# Editing a nanobody against an anti-sigma factor antagonist

The target is an anti-sigma factor antagonist from Armatimonadota.

Target sequence: MNAAQLTVNNRPTDKGALIEAVGEVDLTTVGQLREPVLEAVNNGSKSAVIVDLSRVDFIDSAGLALLVEARKRLAPDARPLHILLTPGRQPERVLRLGRFDTIMNLAYDFADIA

Starting nanobody, numbered sequentially rather than by an antibody scheme: QVQLVESGGGPVEAGGSLRLSCAASGRTFSNYAMAWFRQAPGKEREFLSVLFALPDYTSIADSVKGRFTMSRDPAKITVYLQMNGLKPEDTAVYYCAALDLRQVPSFDFESPPTDWGQGTQVTVSS

Folding the sequences together gives this model.
């Protein structure tokens, strides 16, 4: 098993569940991100879910589909979805193209998440 | 690459409706977004709407929200822009684009891709 293309860690924080990804999110790797993200979404908490993509070099349609699914599942309970990004990297450009800032919270520093 | 053909423009009275079509041919769109833009005379190109077939997600610009709706034919690589309640300020050339997710330009749209069609003219009379 070569997981060198994506590494995912998750932990609770005072701001919500934090899922940190490093590498590339594509059809072959997205499963590693999906599991902790959906666990955080499905556990019935009122806390936010934070997906840290600031060290992700590439996200494709499979990754975008996961983020949209998470947003849809969090919306009925008014739970926030935050996405951490690094300005100018591909994930930020793709999320801005899709106007994801209108349906989820884009942030550039963990400290700025409320 | 993707070939894009816009259609459905034309003259329309204020308050009227038009449905623009954009037929795409070529590769299946697993890593593209489809978008509508417009450019009024003397103005910069304005983003209107974007659609992802996967994850089947659509967003529309606030300036036209409630009047314009983007959709697709699930059996084809064809997207539509339904425009209702048209106003003279909607007069513009309307462009369809297919945007490769790996090569997405910066969000500011100052230098939009040159790989869109010739556009379709919409002229709204008072």
């Amino acid at each position: 098993m070569n997981a060198a293309q994506l590494t995912v860690n998750n932990r609770p924080t005072d701001k919500g569940a934090l899922i940190e990804a490093v590498g590339e999110v594509d059809l072959t790797t997205v499963g590693q991100l999906r599991e902790p993200v959906l666990e955080a979404v499905n556990n019935g908490s009122k806390s936010a879910v934070i997906v840290d993509l600031s060290r992700v070099d590439f996200i494709d349609s499979a990754g975008l589909a996961l983020l949209v699914e998470a947003r849809k599942r969090l919306a009925p309970d008014a739970r926030p979805l935050h996405i951490l990004l690094t300005p100018g990297r591909q994930p930020e450009r793709v999320l801005r193209l899709g106007r994801f800032d209108t349906i989820m919270n884009l942030a550039y520093d963990f400290a700025d998440i409320a | 690459q993707v070939q894009l053909v816009e259609s459905g423009g034309g003259p329309v009275e204020a308050g009227g409706s038009l449905r623009l079509s954009c037929a795409a041919s070529g590769r299946t769109f697993s890593n593209y977004a489809m978008a509508w833009f417009r450019q009024a005379p003397g103005k910069e190109r304005e983003f209107l709407s974007v659609l992802f077939a996967l994850p089947d997600y659509t967003s529309i610009a606030d300036s036209v929200k409630g009047r314009f709706t983007m959709s697709r034919d699930p059996a084809k690589i064809t997207v539509y822009l339904q425009m209702n309640g048209l106003k003279p300020e909607d007069t513009a050339v309307y462009y369809c684009a297919a945007l490769d997710l790996r090569q997405v330009p910066s969000f500011d749209f100052e230098s939009p891709p040159t790989d869109w069609g010739q556009g379709t003219q919409v002229t709204v009379s008072s």

All structures and outcomes here are predictions from a structural model, and none has been verified by experiment.

## Step 1: T58I

What happens when Thr58, in the binder's CDR2 loop, becomes isoleucine?

Result: The design ranks about the same. Neither side chain keeps a steady contact with the target, and the binder's nearby Pro55 loses touch with target Val68 at no evident cost. The starting design remains the template, the best design so far on which each step builds.

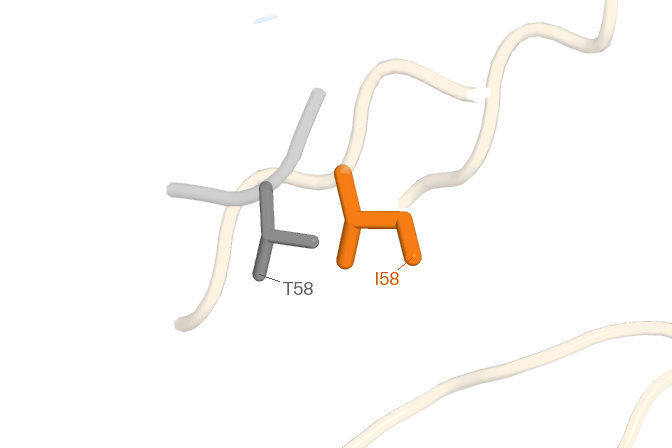
T58I, with the old side chain gray and the new one orange; target residues are blue in close-ups, but none is near enough to appear here. In every panel, a dashed line is a polar contact in that particular model; the discussion ignores those that don't recur across predictions.

## Step 2: F52A

What follows from cutting Phe52 in CDR2 back to alanine?

Result: Predicted binding is far weaker. The phenyl ring rests against target Leu64 and Gly98, and without it the model cannot place the binder reliably. A methyl group probably covers too little of this nonpolar patch. Phe52 stays.

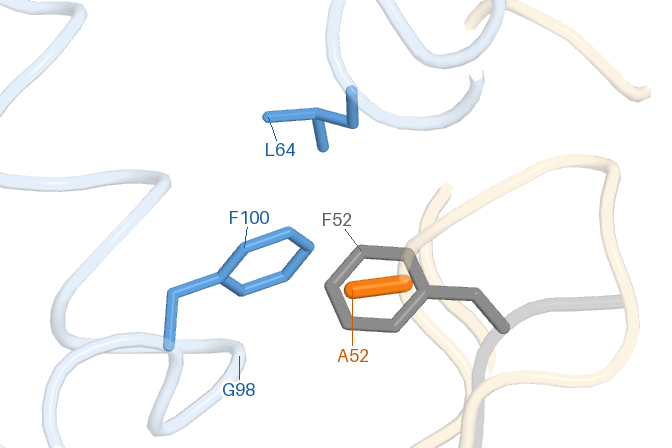
F52A beside target Leu64, Gly98 and Phe100.

## Step 3: F107Y

Does adding a hydroxyl to Phe107 in CDR3 make a difference?

Result: Computed binding is essentially unchanged. Phenylalanine lies against target Leu97, whereas tyrosine meets the neighbouring Arg96. This stretch of target helix seems to accept either ring, and the template keeps Phe107.

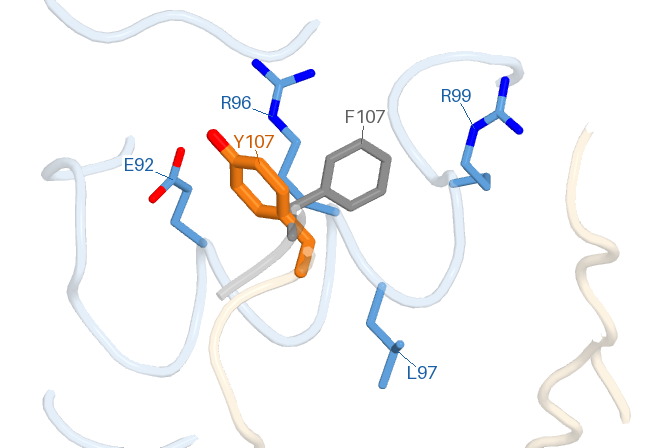
F107Y with target Glu92, Arg96, Leu97 and Arg99.

## Step 4: L54T

How does a smaller, polar threonine fare in place of Leu54 in CDR2?

Result: It ranks about level with the template. Leucine sits against target Ser61, while threonine only grazes Ser61, Ala62 and Ala65. The looser fit has no clear cost, suggesting that leucine's bulk contributes little here. The replacement is not kept.

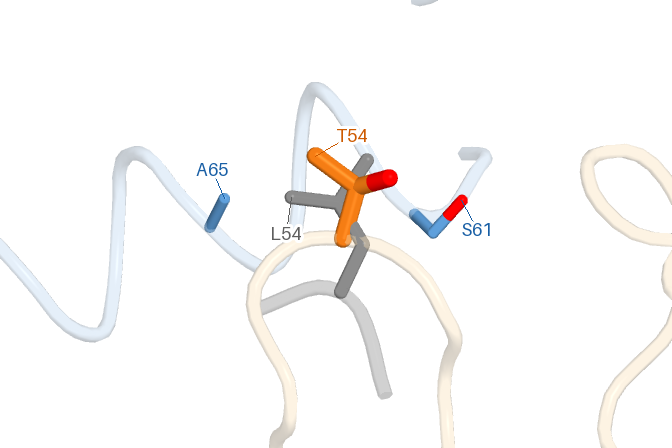
L54T near target Ser61 and Ala65.

## Step 5: A33S/P55F/S59R/R102K

What do replacements spread over all three CDR loops do together?

Result: The design is far less likely to bind, by the model. In the template, Ala33 skims target Leu97, Pro55 fits against target Leu64, Ala65 and Val68, Ser59 meets target Arg99, and Arg102 lies on target Phe58.

The variant has no dependable placement, so its contacts cannot be compared. Phenylalanine at 55 might crowd the helix, and arginine at 59 might repel target Arg99, but no single replacement can be blamed. All are discarded.

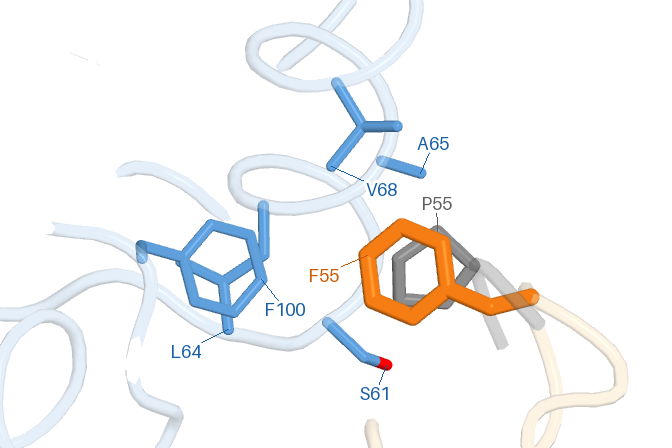
P55F with target Ser61, Leu64, Ala65, Val68 and Phe100.

## Step 6: Y57W

What is the effect of enlarging Tyr57 in CDR2 to tryptophan?

Result: Predicted binding is stronger. Both residues hydrogen-bond to the backbone of target Gly98 and lie against Phe100 and Ile103. Tryptophan gives up tyrosine's additional packing against Gly98, while the binder's Phe47 gains contact with target Leu97.

The broader indole ring may cover the hydrophobic patch more fully while still offering a hydrogen-bond donor. Trp57 enters the template.

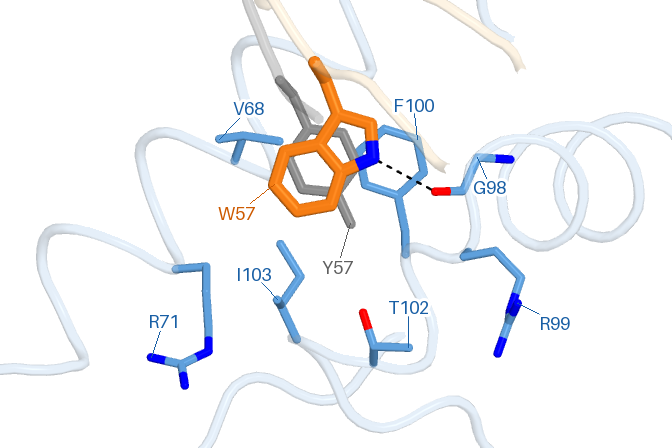
Y57W among target residues including Gly98, Arg99, Phe100 and Ile103.

## Step 7: P55A

What happens when alanine takes the place of Pro55 in CDR2?

Result: The modelled interface improves. Alanine keeps proline's contacts with target Leu64 and Ala65 but no longer reaches Val68. Next door, the binder's Leu54 gains contact with target Ala62.

Removing proline's ring frees the backbone and restores an amide hydrogen, which may let the loop settle more comfortably on the helix. Ala55 is carried forward.

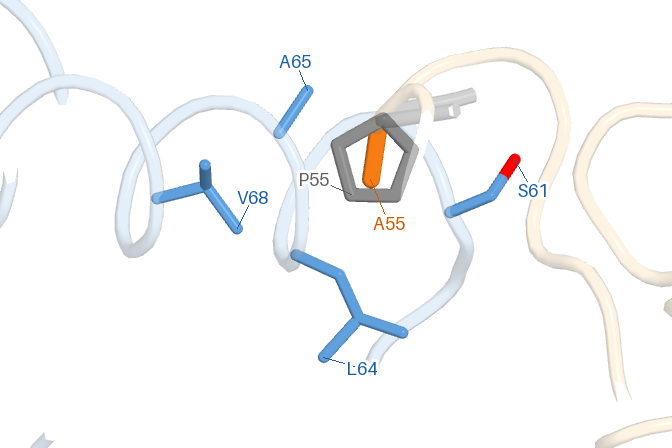
P55A facing target Ser61, Leu64, Ala65 and Val68.

## Step 8: S30K

How does the design respond to lysine instead of Ser30 in CDR1?

Result: Computed binding goes down. In the current template, Ser30 hydrogen-bonds to target Asp60 and is tied to target Ser61 by hydrogen bonds involving the backbone. Lysine loses these and only brushes target Leu27 and Ser61. Elsewhere, binder Leu54 parts from target Ala62, although binder Ser59 gains a hydrogen bond to the backbone of target Leu97.

Lysine forms no salt bridge with the aspartate, perhaps because it is too long for so close an approach. Ser30 stays.

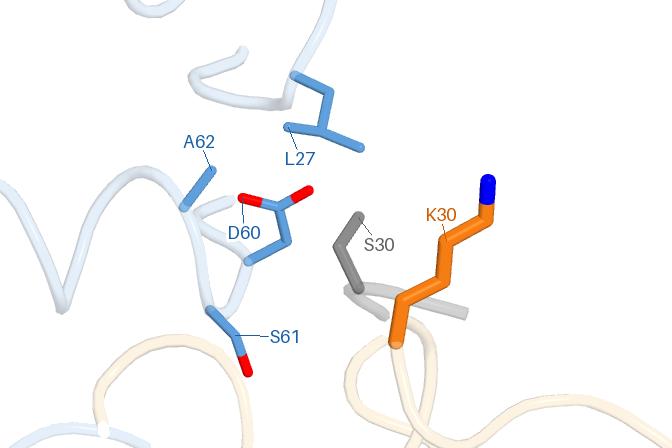
S30K near target Leu27, Asp60, Ser61 and Ala62.

## Step 9: P105T/E110L/P112N/P113V

What comes of replacing three prolines and a glutamate in CDR3?

Result: The design ranks better. Position 105 grazes target Arg93 before and after, Asn112 makes a new, faint contact with target Leu97, and positions 110 and 113 still have no lasting contact. The binder's Phe47, Val50 and Phe52 all lose their packing against target Leu97.

These contacts do not explain the gain. A change in the loop's preferred shape is possible, but no replacement can be credited alone. All four join the template.

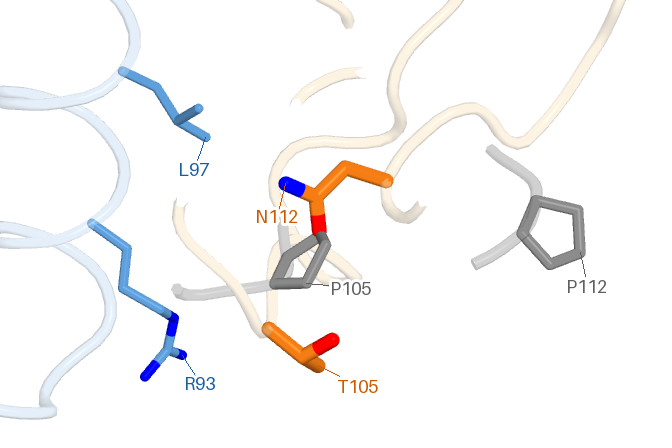
P105T/P112N with target Arg93 and Leu97.

## Step 10: N112M

Does it matter if the new Asn112 in CDR3 becomes methionine?

Result: Predicted binding holds about steady. Both the polar and the nonpolar side chain only skim target Leu97. Binder Thr105 gains a backbone hydrogen bond with target Arg93, and binder Phe107 gains contact with Leu97, yet the added contacts bring no clear advantage. Asn112 remains.

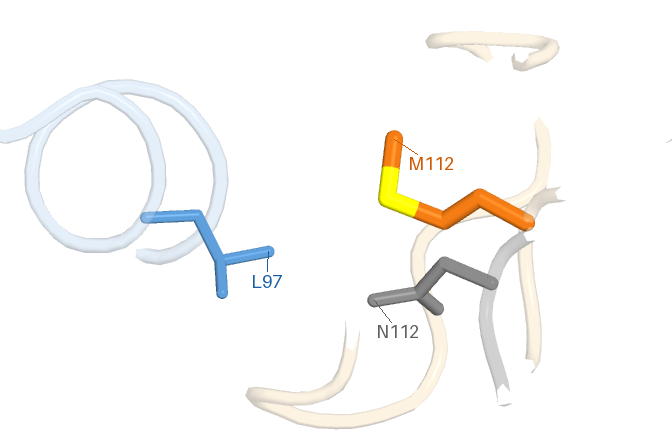
N112M beside target Leu97.

## Step 11: L54I

How does isoleucine compare with its isomer Leu54 in CDR2?

Result: The two rank about equally. Isoleucine keeps the contacts with target Ser61 and Ala62. Binder residues 54 and 55 gain backbone hydrogen bonds with Ser61 while binder Ser30 loses one, so the bonding may be redistributed more than reinforced. The template retains Leu54.

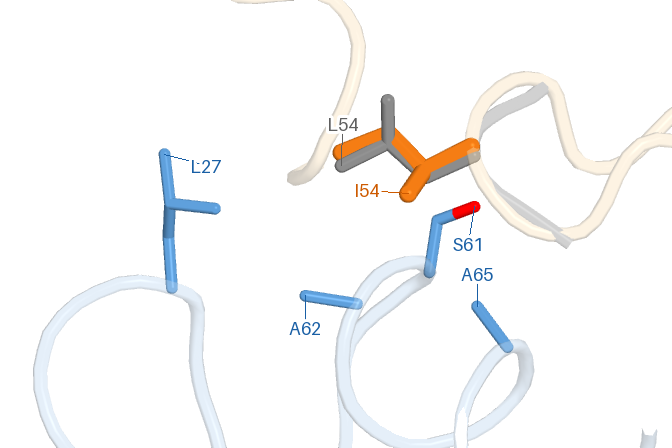
L54I with target Leu27, Ser61, Ala62 and Ala65.

## Step 12: L54Q/A55P/F107R/F109I

What happens when CDR2 takes a glutamine and regains its proline, while CDR3 swaps out two phenylalanines?

Result: The modelled interface deteriorates. Phe107 lies along target Glu92, Arg93 and Arg96, whereas Arg107 loses that packing and puts a positive charge near Arg93. Ile109 preserves the contact with target Leu97. Gln54 adds a backbone hydrogen bond with target Ser61 and trades Ala62 for Ala65, and Pro55 again reaches target Val68.

Elsewhere, binder Ser30 loses hydrogen bonds to target Asp60 and Ser61, and binder Leu101 leaves target Phe58, though other residues gain contacts with target Leu97 and Arg93. Charge repulsion and the reversal of step 7 are both plausible causes, which this step cannot separate. The template is unchanged.

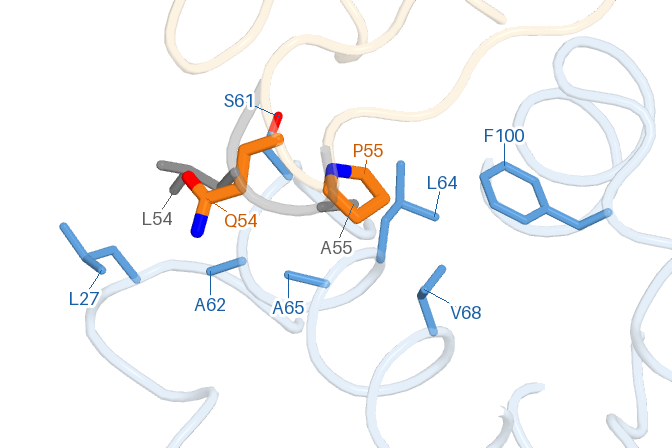
L54Q/A55P among target residues including Ser61, Ala62, Leu64, Ala65 and Val68.

## Step 13: S30G/V104T/D108H

How does a glycine in CDR1 combine with threonine and histidine in CDR3?

Result: Predicted binding is weaker. Gly30 keeps the backbone hydrogen bonds with target Ser61 but, lacking a hydroxyl, loses the bond to Asp60. Thr104 retains valine's backbone hydrogen bond with target Arg93, adds a further bond to it, and shifts its packing from Arg93 to Leu97. Position 108 only grazes target Leu97 either way, and binder Leu101 trades target Phe58 for Val94.

A cost from losing serine's hydroxyl would agree with step 8, though it is not isolated here. None of the replacements is kept.

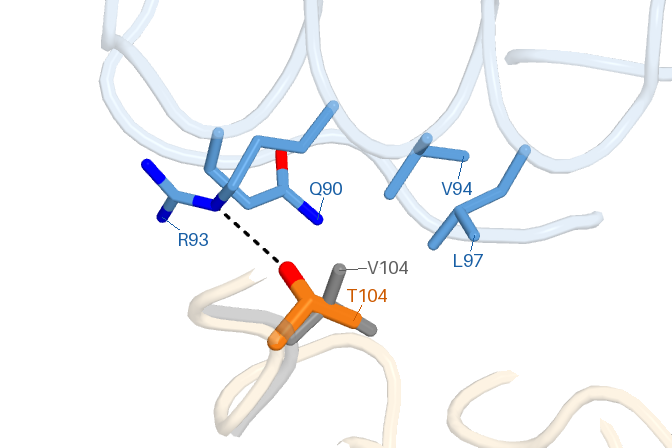
V104T with target Gln90, Arg93, Val94 and Leu97.

## Step 14: D100N/S106T/F109P

What follows when CDR3 loses a negative charge, swaps serine for threonine and takes a proline?

Result: Computed binding goes up. Binder position 100 has no steady target contact in either form. Thr106 brushes target Arg93, where serine also brushes Leu97, and Pro109 rests on target Leu97 as phenylalanine does.

The contacts change too little to explain the outcome. Proline might steady the loop, or the lost charge might matter, but the gain belongs to the set. All three enter the template.

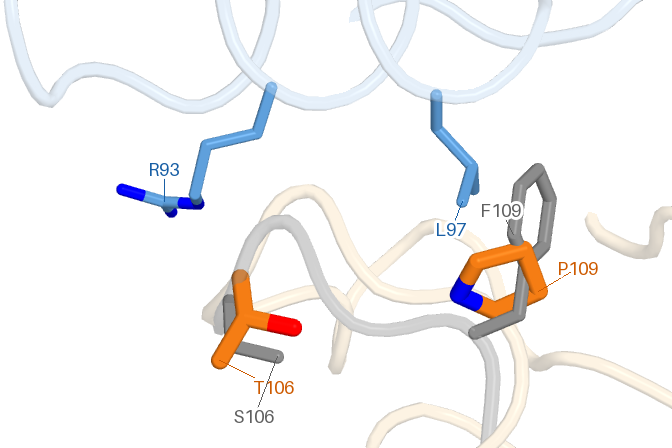
S106T/F109P near target Arg93 and Leu97.

## Step 15: S30R/V104D/F107H

What do arginine in CDR1 and aspartate and histidine in CDR3 do to the interface?

Result: The design ranks far worse. Arg30 leans on target Leu27 and loses serine's hydrogen bonds with Asp60 and Ser61. Asp104 forms a salt bridge with target Arg93, replacing valine's backbone hydrogen bond and its packing against Arg93 and Leu97. His107 still meets target Arg93 but no longer Glu92 or Arg96. Binder Leu101 also leaves target Asp60, while binder Phe47, Val50 and Phe52 regain target Leu97.

The salt bridge apparently cannot make up for the combined losses, whichever matters most. The set is dropped.

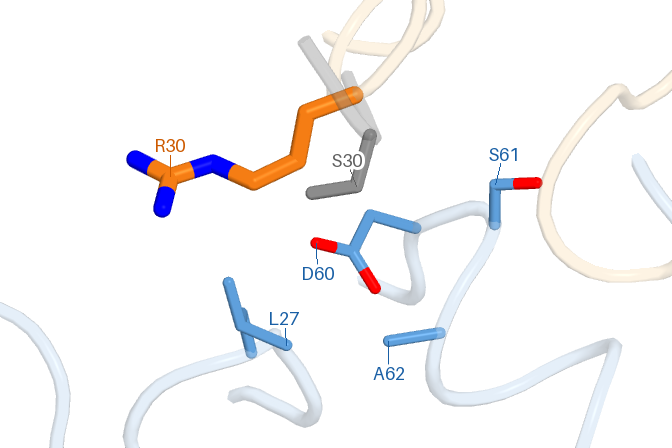
S30R beside target Leu27, Asp60, Ser61 and Ala62.

## Step 16: W57V

How does a compact valine fare in place of Trp57 in CDR2?

Result: The design is less likely to bind, by the model. Valine still touches target Phe100 but loses Ile103 and the hydrogen bond to the Gly98 backbone. Binder Leu101 gains contact with target Val94.

Tyrosine and tryptophan both offer reach and a side-chain hydrogen-bond donor, so hydrophobicity alone seems insufficient here. Trp57 stays.

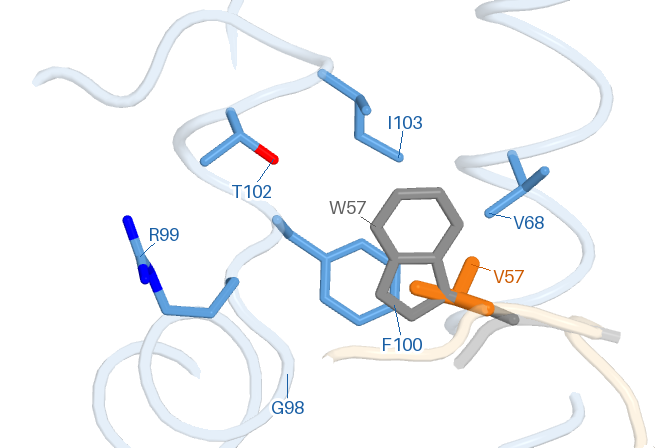
W57V among target residues including Gly98, Phe100 and Ile103.

## Step 17: T105W

What does a bulky tryptophan do in place of Thr105 in CDR3?

Result: Computed binding hardly moves. Like threonine, tryptophan makes only glancing contact with target Arg93, so its extra surface probably lies outside the interface. The template keeps Thr105.

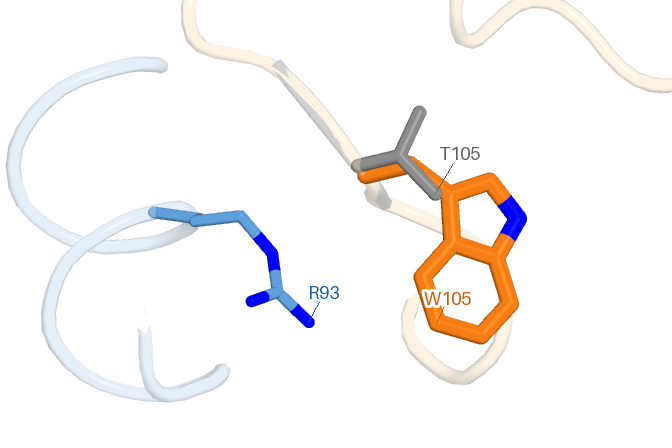
T105W next to target Arg93.

## The final design

The best design is the template from step 14, which ranks far better than the start and has a confidently predicted interface. It carries P55A/Y57W in CDR2 and D100N/P105T/S106T/F109P/E110L/P112N/P113V in CDR3.

Final sequence: QVQLVESGGGPVEAGGSLRLSCAASGRTFSNYAMAWFRQAPGKEREFLSVLFALADWTSIADSVKGRFTMSRDPAKITVYLQMNGLKPEDTAVYYCAALNLRQVTTFDPLSNVTDWGQGTQVTVSS

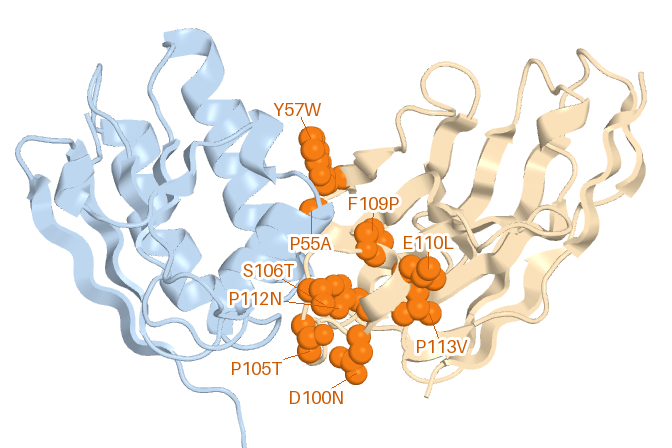
The final complex, with the target pale blue, the binder pale orange and side chains that differ from the start shown as orange spheres.

## What this target wants from a binder

In CDR2, the predictions favor large aromatics on the target's hydrophobic patch. Binder Phe52 covers target Leu64, Val94, Gly98 and Phe100, while binder Trp57 spans target Phe100 and Ile103 and hydrogen-bonds to the Gly98 backbone. At binder position 55, alanine is preferred to proline against the target helix.

In CDR1, they favor a small hydrogen-bonding residue, Ser30, beside target Asp60 and Ser61. Every design that replaces it ranks worse, although only lysine is tested alone.

In CDR3, the favored design lays nonpolar Val104, Phe107 and Pro109 along the target helix from Glu92 to Leu97, and tyrosine is also tolerated at 107. Binder Leu101 and Arg102 meet target Phe58, and Arg102 forms a salt bridge with target Glu24. The gains in this loop come from grouped replacements, so their individual worth is unknown.

The predictions argue against shrinking the aromatics at binder positions 52 and 57, or putting a long, charged side chain at 30. With less certainty, because the replacements come in groups, they also disfavor bulk at 55 and positive charge facing target Arg93 or Arg99. The single replacements tried at binder positions 54, 58, 105 and 112 make little difference to predicted binding.